# Designing a minibinder for a GNAT family acetyltransferase

The target is an acetyltransferase (GNAT) family protein.

Target sequence: MSSVPWLATRDQPLPEDVARILATVPEWFGIEAANAEYIAAARSKETWSVRDLAGRVVGITLVDRHFPHVAEIHLMVVDREVHGTGVGTAMLAAIEADAIGCGVRLLEVKTLGASHADAGYARTRHFYEKFGFLALEETDLWGEDSPCLIMVKPL

Starting binder: MSKFKFDKSNPQASVEELAERLEGNPRKKALAYIYLRLASDPKASEKSRKQAYAIIEALANSENSDLSAIFRSIKPS

The two are predicted to dock like this:
């Protein structure tokens, strides 16, 4: 029997929860300046969250809508304790439904590209592919050692 | 309509023309904006910038709405 599905909702900024959850997944999100930038971004960016039955935030997605018809997943992070339970899927589904209602025609995400072998990010790319994202372009935005793959989902 | 070319010396005018040309095709417009953001990023290499501008121009100049066909015509397999 499946459990009660996760509910993802638009939320207020949650920078402290971003910091806490990033700390549970250092193999995807190291402790360097990038995490500080994500925490700073969380203070103002559009925030979607999943909360458990106790009200604790267990998943956060930050969304940018800088351009007409595009919504970018700026950060998606899920507490390690609930990996593999559908939290990321719940957030993407809720964001997609809202985005369609706002006239968005492409969802965009940036992630580590396959030309840098990493088992964790291979699972991340697979997750987005299963949700219907297509690999668009590997870029040098993150430098030569960290290929930045742009993925898009047509809506 | 004349062939769109991105004018790097007057980029704001090019962005406005791009938006006008793609107004009737919001998916193409969204994709053009993704590549415009890439072309404008100070961290992007010159190679990435040139490729992004080529894609933007192909999107603006193609009468075909089939994005897969457009990408195949620009990017070698």
């Amino acid at each position: 029997m499946s459990s009660v599905p996760w509910l993802a909702t638009r939320d207020q900024p949650l920078p402290e929860d971003v910091a806490r959850i990033l700390a549970t997944v250092p193999e995807w999100f190291g402790i360097e300046a990038a995490n500080a930038e994500y925490i700073a971004a969380a203070r103002s960016k559009e925030t979607w969250s999943v909360r458990d039955l106790a009200g604790r935030v267990v998943g956060i997605t930050l969304v940018d809508r800088h351009f007409p018809h595009v919504a970018e997943i700026h950060l998606m992070v899920v507490d390690r304790e609930v990996h593999g339970t559908g939290v990321g899927t719940a957030m993407l589904a809720a964001i997609e439904a809202d985005a369609i209602g706002c006239g968005v025609r492409l969802l965009e995400v940036k992630t580590l590209g396959a030309s840098h072998a990493d088992a964790g990010y291979a699972r991340t790319r697979h997750f987005y592919e299963k949700f219907g994202f297509l690999a668009l372009e590997e870029t040098d935005l993150w430098g030569e050692d960290s290929p930045c793959l742009i993925m898009v989902k047509p809506l | 309509m004349s062939k769109f070319k991105f004018d790097k010396s007057n980029p704001q005018a090019s962005v406005e023309e791009l938006a006008e040309r793609l107004e009737g095709n919001p998916r193409k417009k969204a994709l053009a904006y993704i590549y415009l953001r890439l072309a404008s990023d100070p961290k992007a290499s010159e190679k990435s910038r040139k490729q992004a501008y080529a894609i933007i121009e192909a999107l603006a100049n193609s009468e075909n709405s089939d994005l897969s066909a457009i990408f195949r015509s620009i990017k070698p397999s």

All structures and binding effects here are computed from modelled interfaces rather than measured.

## 1. F71A

Binder F71, in helix 4, rests against target L136. If your budget covers only mutants that improve binding, does F71A qualify?

Prediction: It doesn't; binding goes down relative to the starting design. No reliable pose emerges, and alanine is probably too small to cover the leucine.

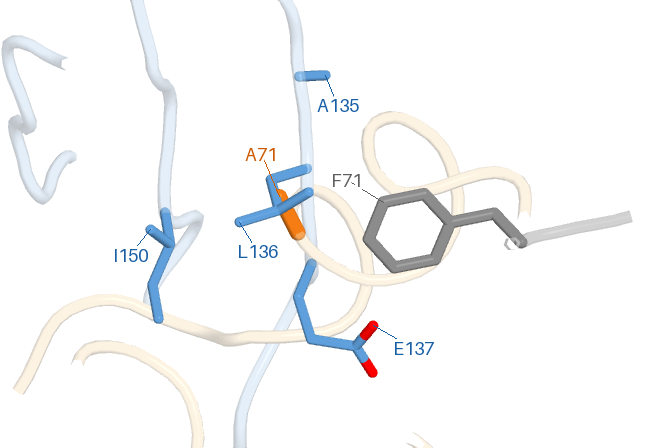
F71A overlaid on the earlier pose near target L136, with the old side chain gray, the new one orange and target residues blue. The close-ups each come from a single predicted structure, whose polar contacts are dashed; the text goes by what most predictions agree on, which may be fewer bonds.

## 2. Y33M

Binder Y33, in helix 2, lies against target F67 and P68. Is Y33M a better binder, a worse one, or equivalent?

Prediction: About equivalent, so the starting design remains the incumbent. Methionine keeps the F67 contact but loses P68, and binder R27 leaves target L106. Nonpolar contact with F67 may be enough here.

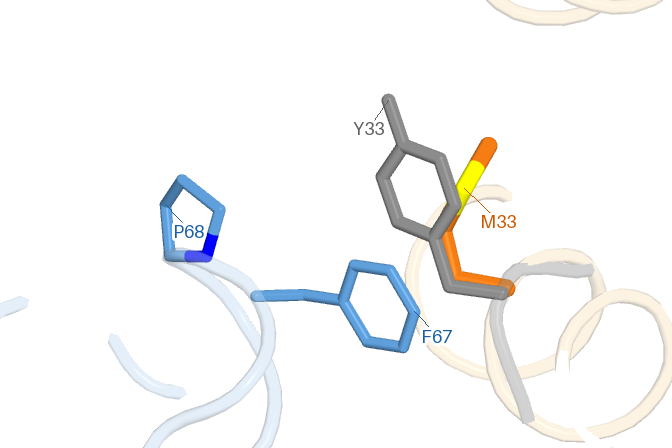
Y33M beside target F67 and P68.

## 3. K29F

Binder K29, in helix 2, only grazes target H69. How is binding affected by K29F?

Prediction: Negatively. The mutant cannot be placed with confidence, and lysine's marginal contact does not explain why.

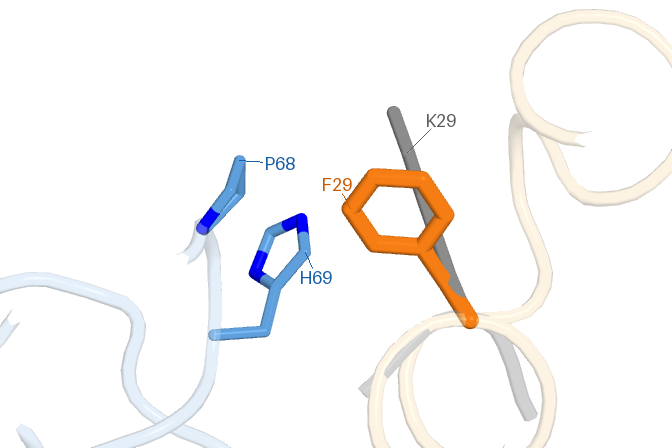
K29F overlaid on the earlier pose near target P68 and H69.

## 4. Y35I

Binder Y35, in helix 2, leans on target L136. True or false: does Y35I bind less tightly than the incumbent?

Prediction: True, far less tightly. No dependable pose is found. Isoleucine is hydrophobic, but its short, branched shape probably cannot reproduce the ring's reach.

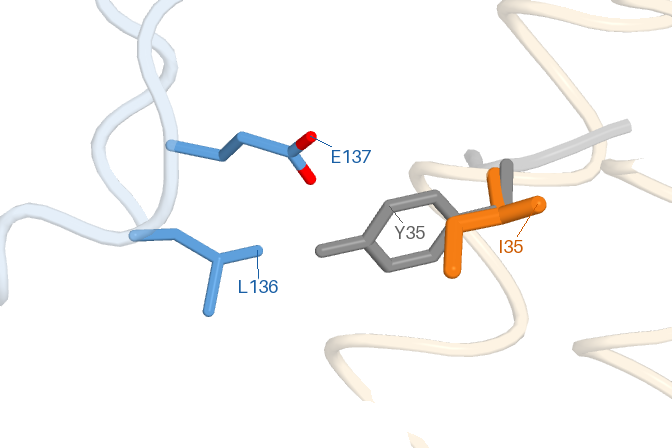
Y35I beside target L136 and E137.

## 5. S45H

Binder S45, in a loop, hydrogen-bonds to target D140 through both backbone and side chain. What consequence does S45H have for binding?

Prediction: Binding becomes much weaker. The pose is uncertain, but a bulky ring plausibly cannot fit where serine's small hydroxyl meets the carboxylate.

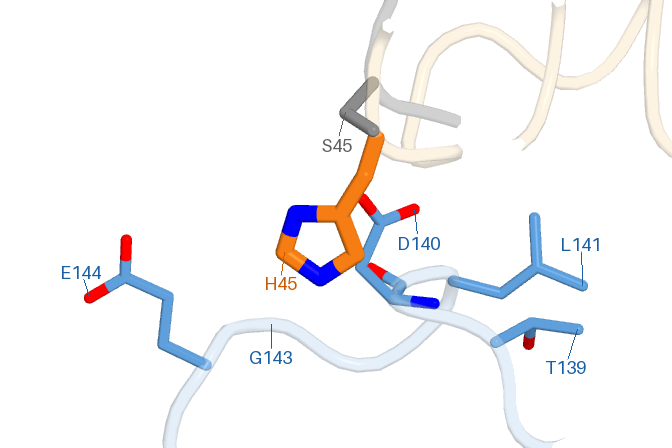
S45H overlaid on the earlier pose near target T139, D140 and L141.

## 6. S45N

Asparagine offers an amide in place of the binder S45 hydroxyl that bonds to target D140. How would you characterise the effect of S45N?

Prediction: Very unfavourable; binding suffers greatly. Again there is no trustworthy pose. Polarity alone seems insufficient, suggesting that serine's size and geometry matter.

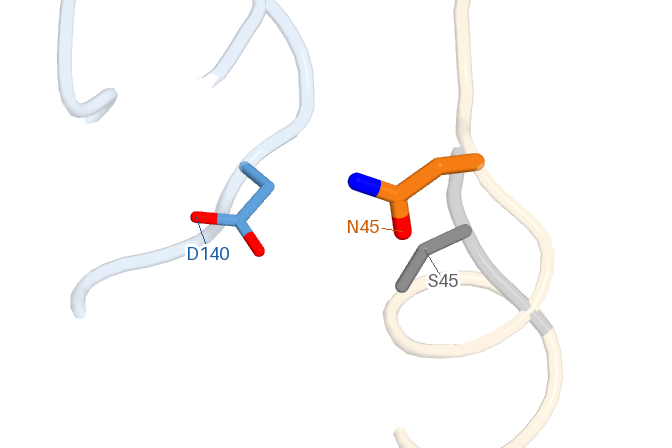
S45N beside target D140.

## 7. R27Q

Binder R27, in helix 2, touches target L106 and P154, hydrogen-bonds to the L155 backbone and sits near R105. Does R27Q qualify for a budget reserved for improvements?

Prediction: It qualifies; binding goes up, and this mutant becomes the incumbent. Glutamine trades the old contacts for packing against target R105 and a hydrogen bond to its backbone. Relieving repulsion between two arginines probably contributes.

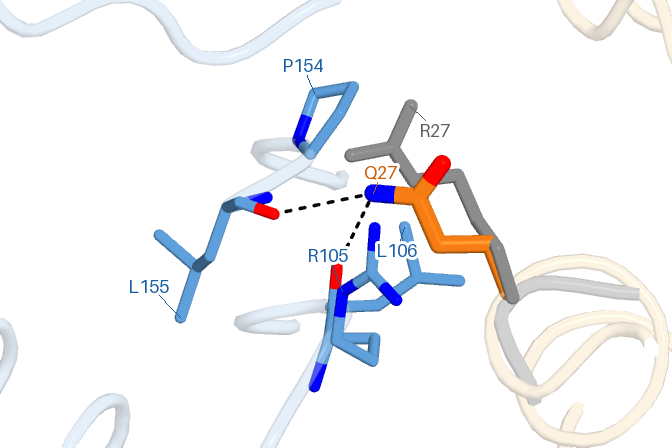
R27Q among target R105, L106, P154 and L155.

## 8. Y33R

Binder Y33 is the ring that covers target F67 and P68. Against the new incumbent, is Y33R better, worse or equivalent?

Prediction: A far worse binder, with no convincing pose. Since methionine is tolerated, the likely problem is putting a charge against this nonpolar patch.

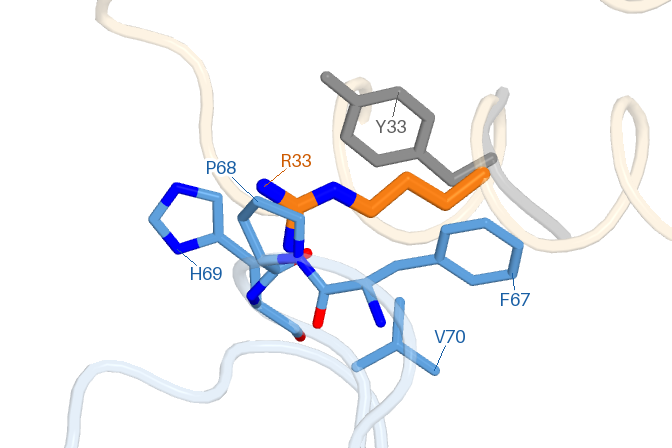
Y33R overlaid on the earlier pose near target F67 and P68.

## 9. F71M

This replacement puts a flexible side chain where binder F71 meets target L136. How is binding affected by F71M?

Prediction: Positively, and F71M joins R27Q in the incumbent. Methionine keeps L136 and also reaches target L134. It probably follows this hydrophobic strand better than a rigid ring does, while supplying the bulk that alanine lacks.

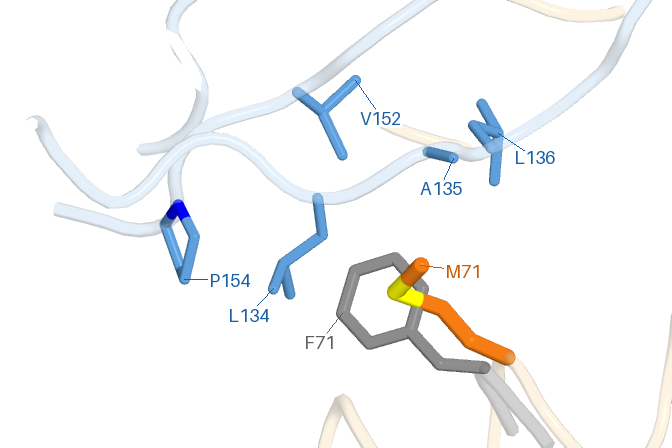
F71M near target L134, L136 and V152.

## 10. Q51R

Binder Q51, in helix 3, makes no lasting contact with the target. Is it true or false that Q51R binds less tightly than the incumbent?

Prediction: False; it binds more tightly, and Q51R is carried forward. Arginine lies against target E137 and forms a salt bridge with it. Its length and positive charge apparently bring an idle position into the interface.

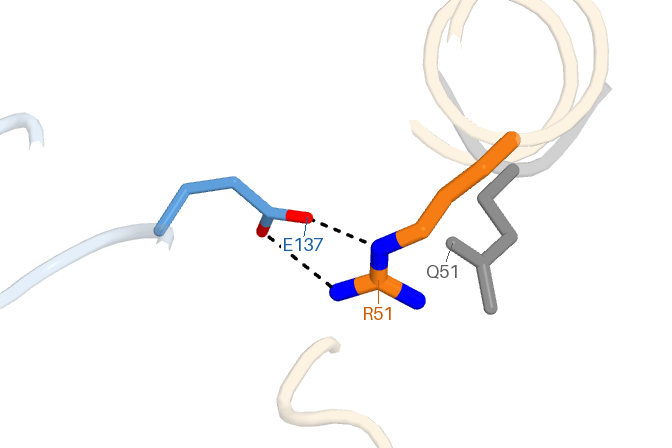
Q51R beside target E137.

## 11. A44E

Binder A44, in a loop, just brushes target D140 and L141. What does A44E do to binding?

Prediction: Binding becomes weaker. Glutamate hydrogen-bonds to target T139 and the L141 backbone and packs against L141, but sits near the negative D140. Binder L38 gains target I150, while binder L38 and D41 both lose L141. Repulsion and lost packing probably outweigh the new bonds.

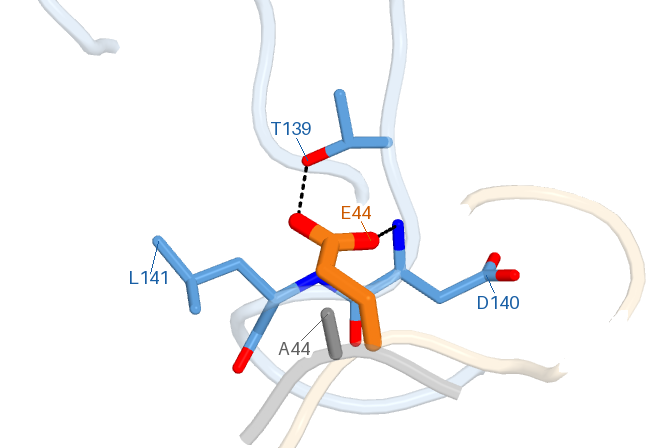
A44E near target T139, D140 and L141.

## 12. Y35A

In the incumbent, binder Y35 touches target L136 and E137 and hydrogen-bonds to the latter. How would you characterise the effect of Y35A?

Prediction: Unfavourable; binding suffers. Alanine holds no stable contact. Elsewhere, binder L31 reaches target V152, binder I55 reaches target L136 and binder S48 bonds to the target D140 backbone, while binder I34 loses target I150. As with isoleucine, tyrosine's reach appears to be missed.

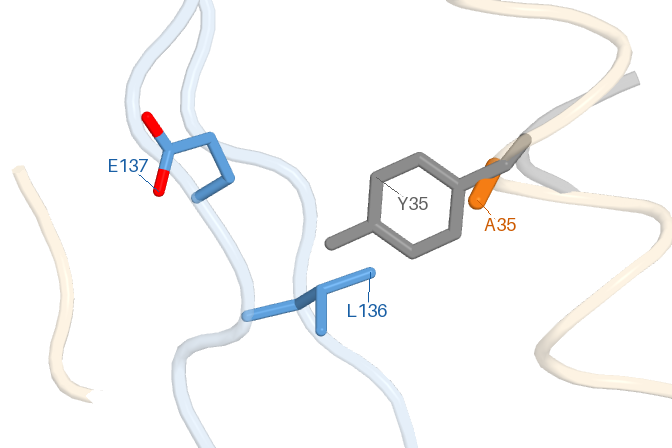
Y35A beside target L136 and E137.

## 13. S48H

Binder S48, in helix 3, hydrogen-bonds to target D140. If you can pay only for tighter binders, does S48H make the cut?

Prediction: It doesn't; binding is roughly flat, and serine stays. Histidine rests against target T139 and D140, which may offset the lost hydrogen bond.

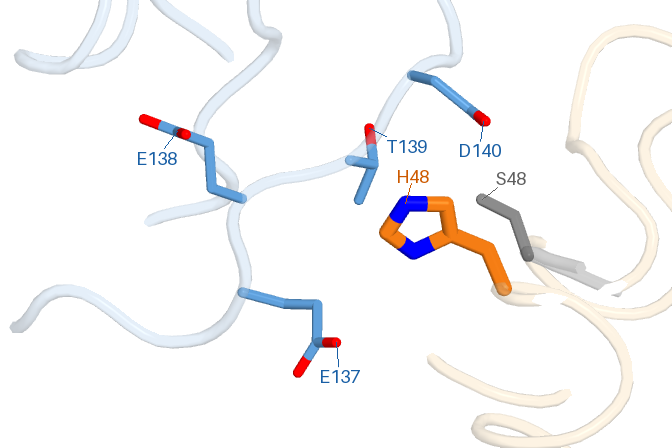
S48H near target T139 and D140.

## 14. D41S

Binder D41, in a loop, sits against target L141. Is D41S a better, worse or equivalent binder?

Prediction: Essentially equivalent, so the incumbent stands. Serine scarcely reaches L141, suggesting that this particular contact contributes little.

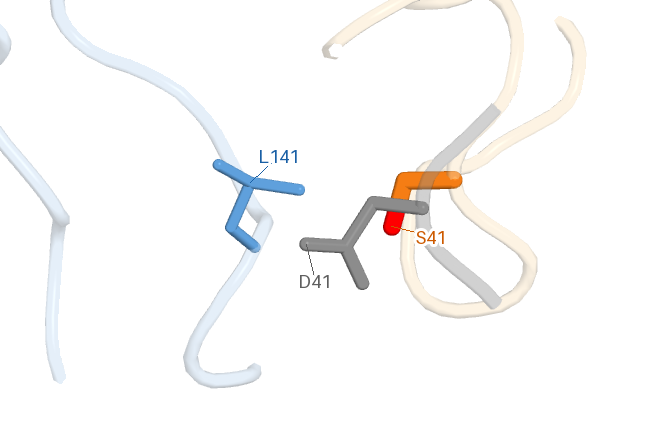
D41S beside target L141.

## 15. S45D

Here aspartate replaces binder S45, the loop's hydrogen-bonding partner for target D140. How does S45D affect binding?

Prediction: Negatively. The hydrogen bonds disappear, and the neighbouring carboxylates probably repel. Together with histidine and asparagine, this points to a specific need for serine's small hydroxyl.

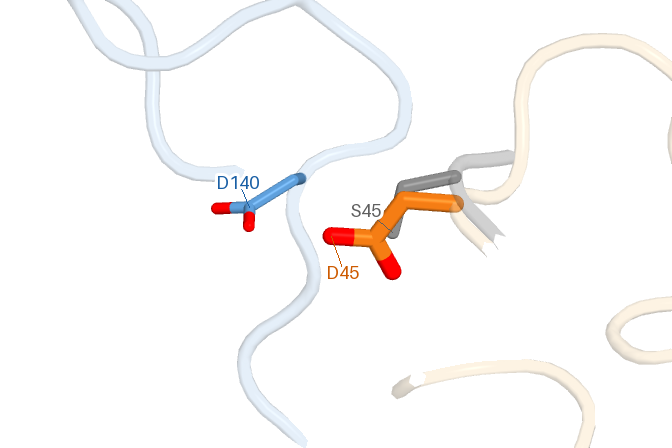
S45D beside target D140.

## 16. A30I

Binder A30, in helix 2, contacts target H69 and L106. Is it true or false that A30I binds less tightly than the incumbent?

Prediction: True, by a wide margin. No reliable pose results. Isoleucine likely crowds a spot where the helix approaches the target closely.

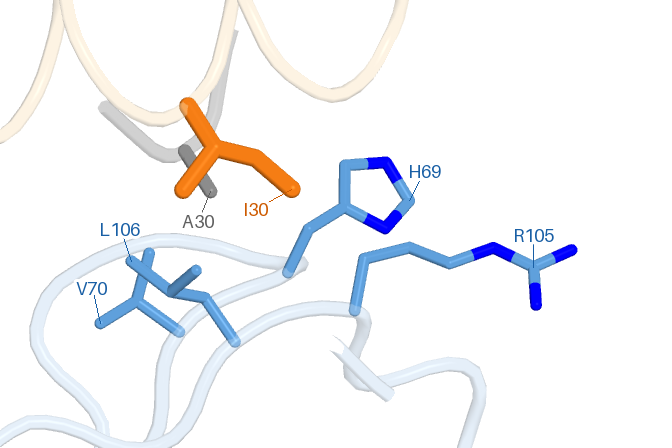
A30I among target H69, V70, R105 and L106.

## What this target wants

The best design is R27Q/Q51R/F71M, predicted to bind far better than the start, with a confidently modelled interface.

Final binder: MSKFKFDKSNPQASVEELAERLEGNPQKKALAYIYLRLASDPKASEKSRKRAYAIIEALANSENSDLSAIMRSIKPS

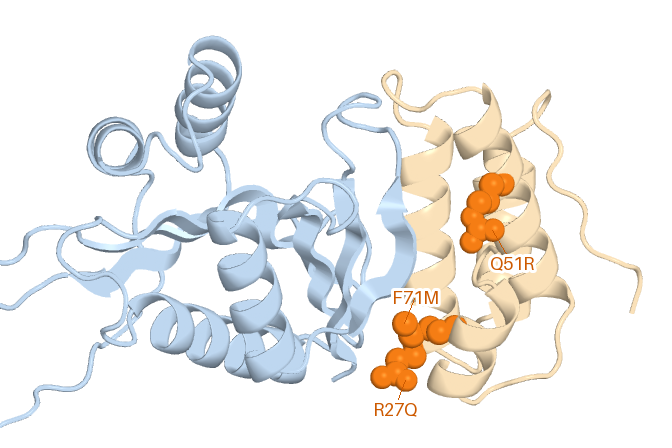
The final complex, with the target pale blue, the binder pale orange and the R27Q/Q51R/F71M side chains as orange spheres.

The predictions favor a binder that lays helix 2 across the target's hydrophobic strands and adjoining loops. On the binder, that means a small A30, tyrosine at 35, and tyrosine or methionine at 33 against target F67. Binder L31, I34, R37 and L38 also line the interface, though no mutant tests them. From helix 4, flexible M71 covers target L134, L136 and V152 in the final model.

Around this core, they favor neutral glutamine at binder 27 beside target R105, arginine at binder 51 opposite target E137, and serine at binder 45 for target D140. Binder positions 41 and 48 each tolerate the replacement tried.

The changes to avoid, by these predictions, are bulk at binder 30, phenylalanine at 29, arginine at 33, shorter side chains at 35, alanine at 71 and the loss of serine at 45. Like charges near target R105 or D140 also appear costly, even when they come with hydrogen bonds.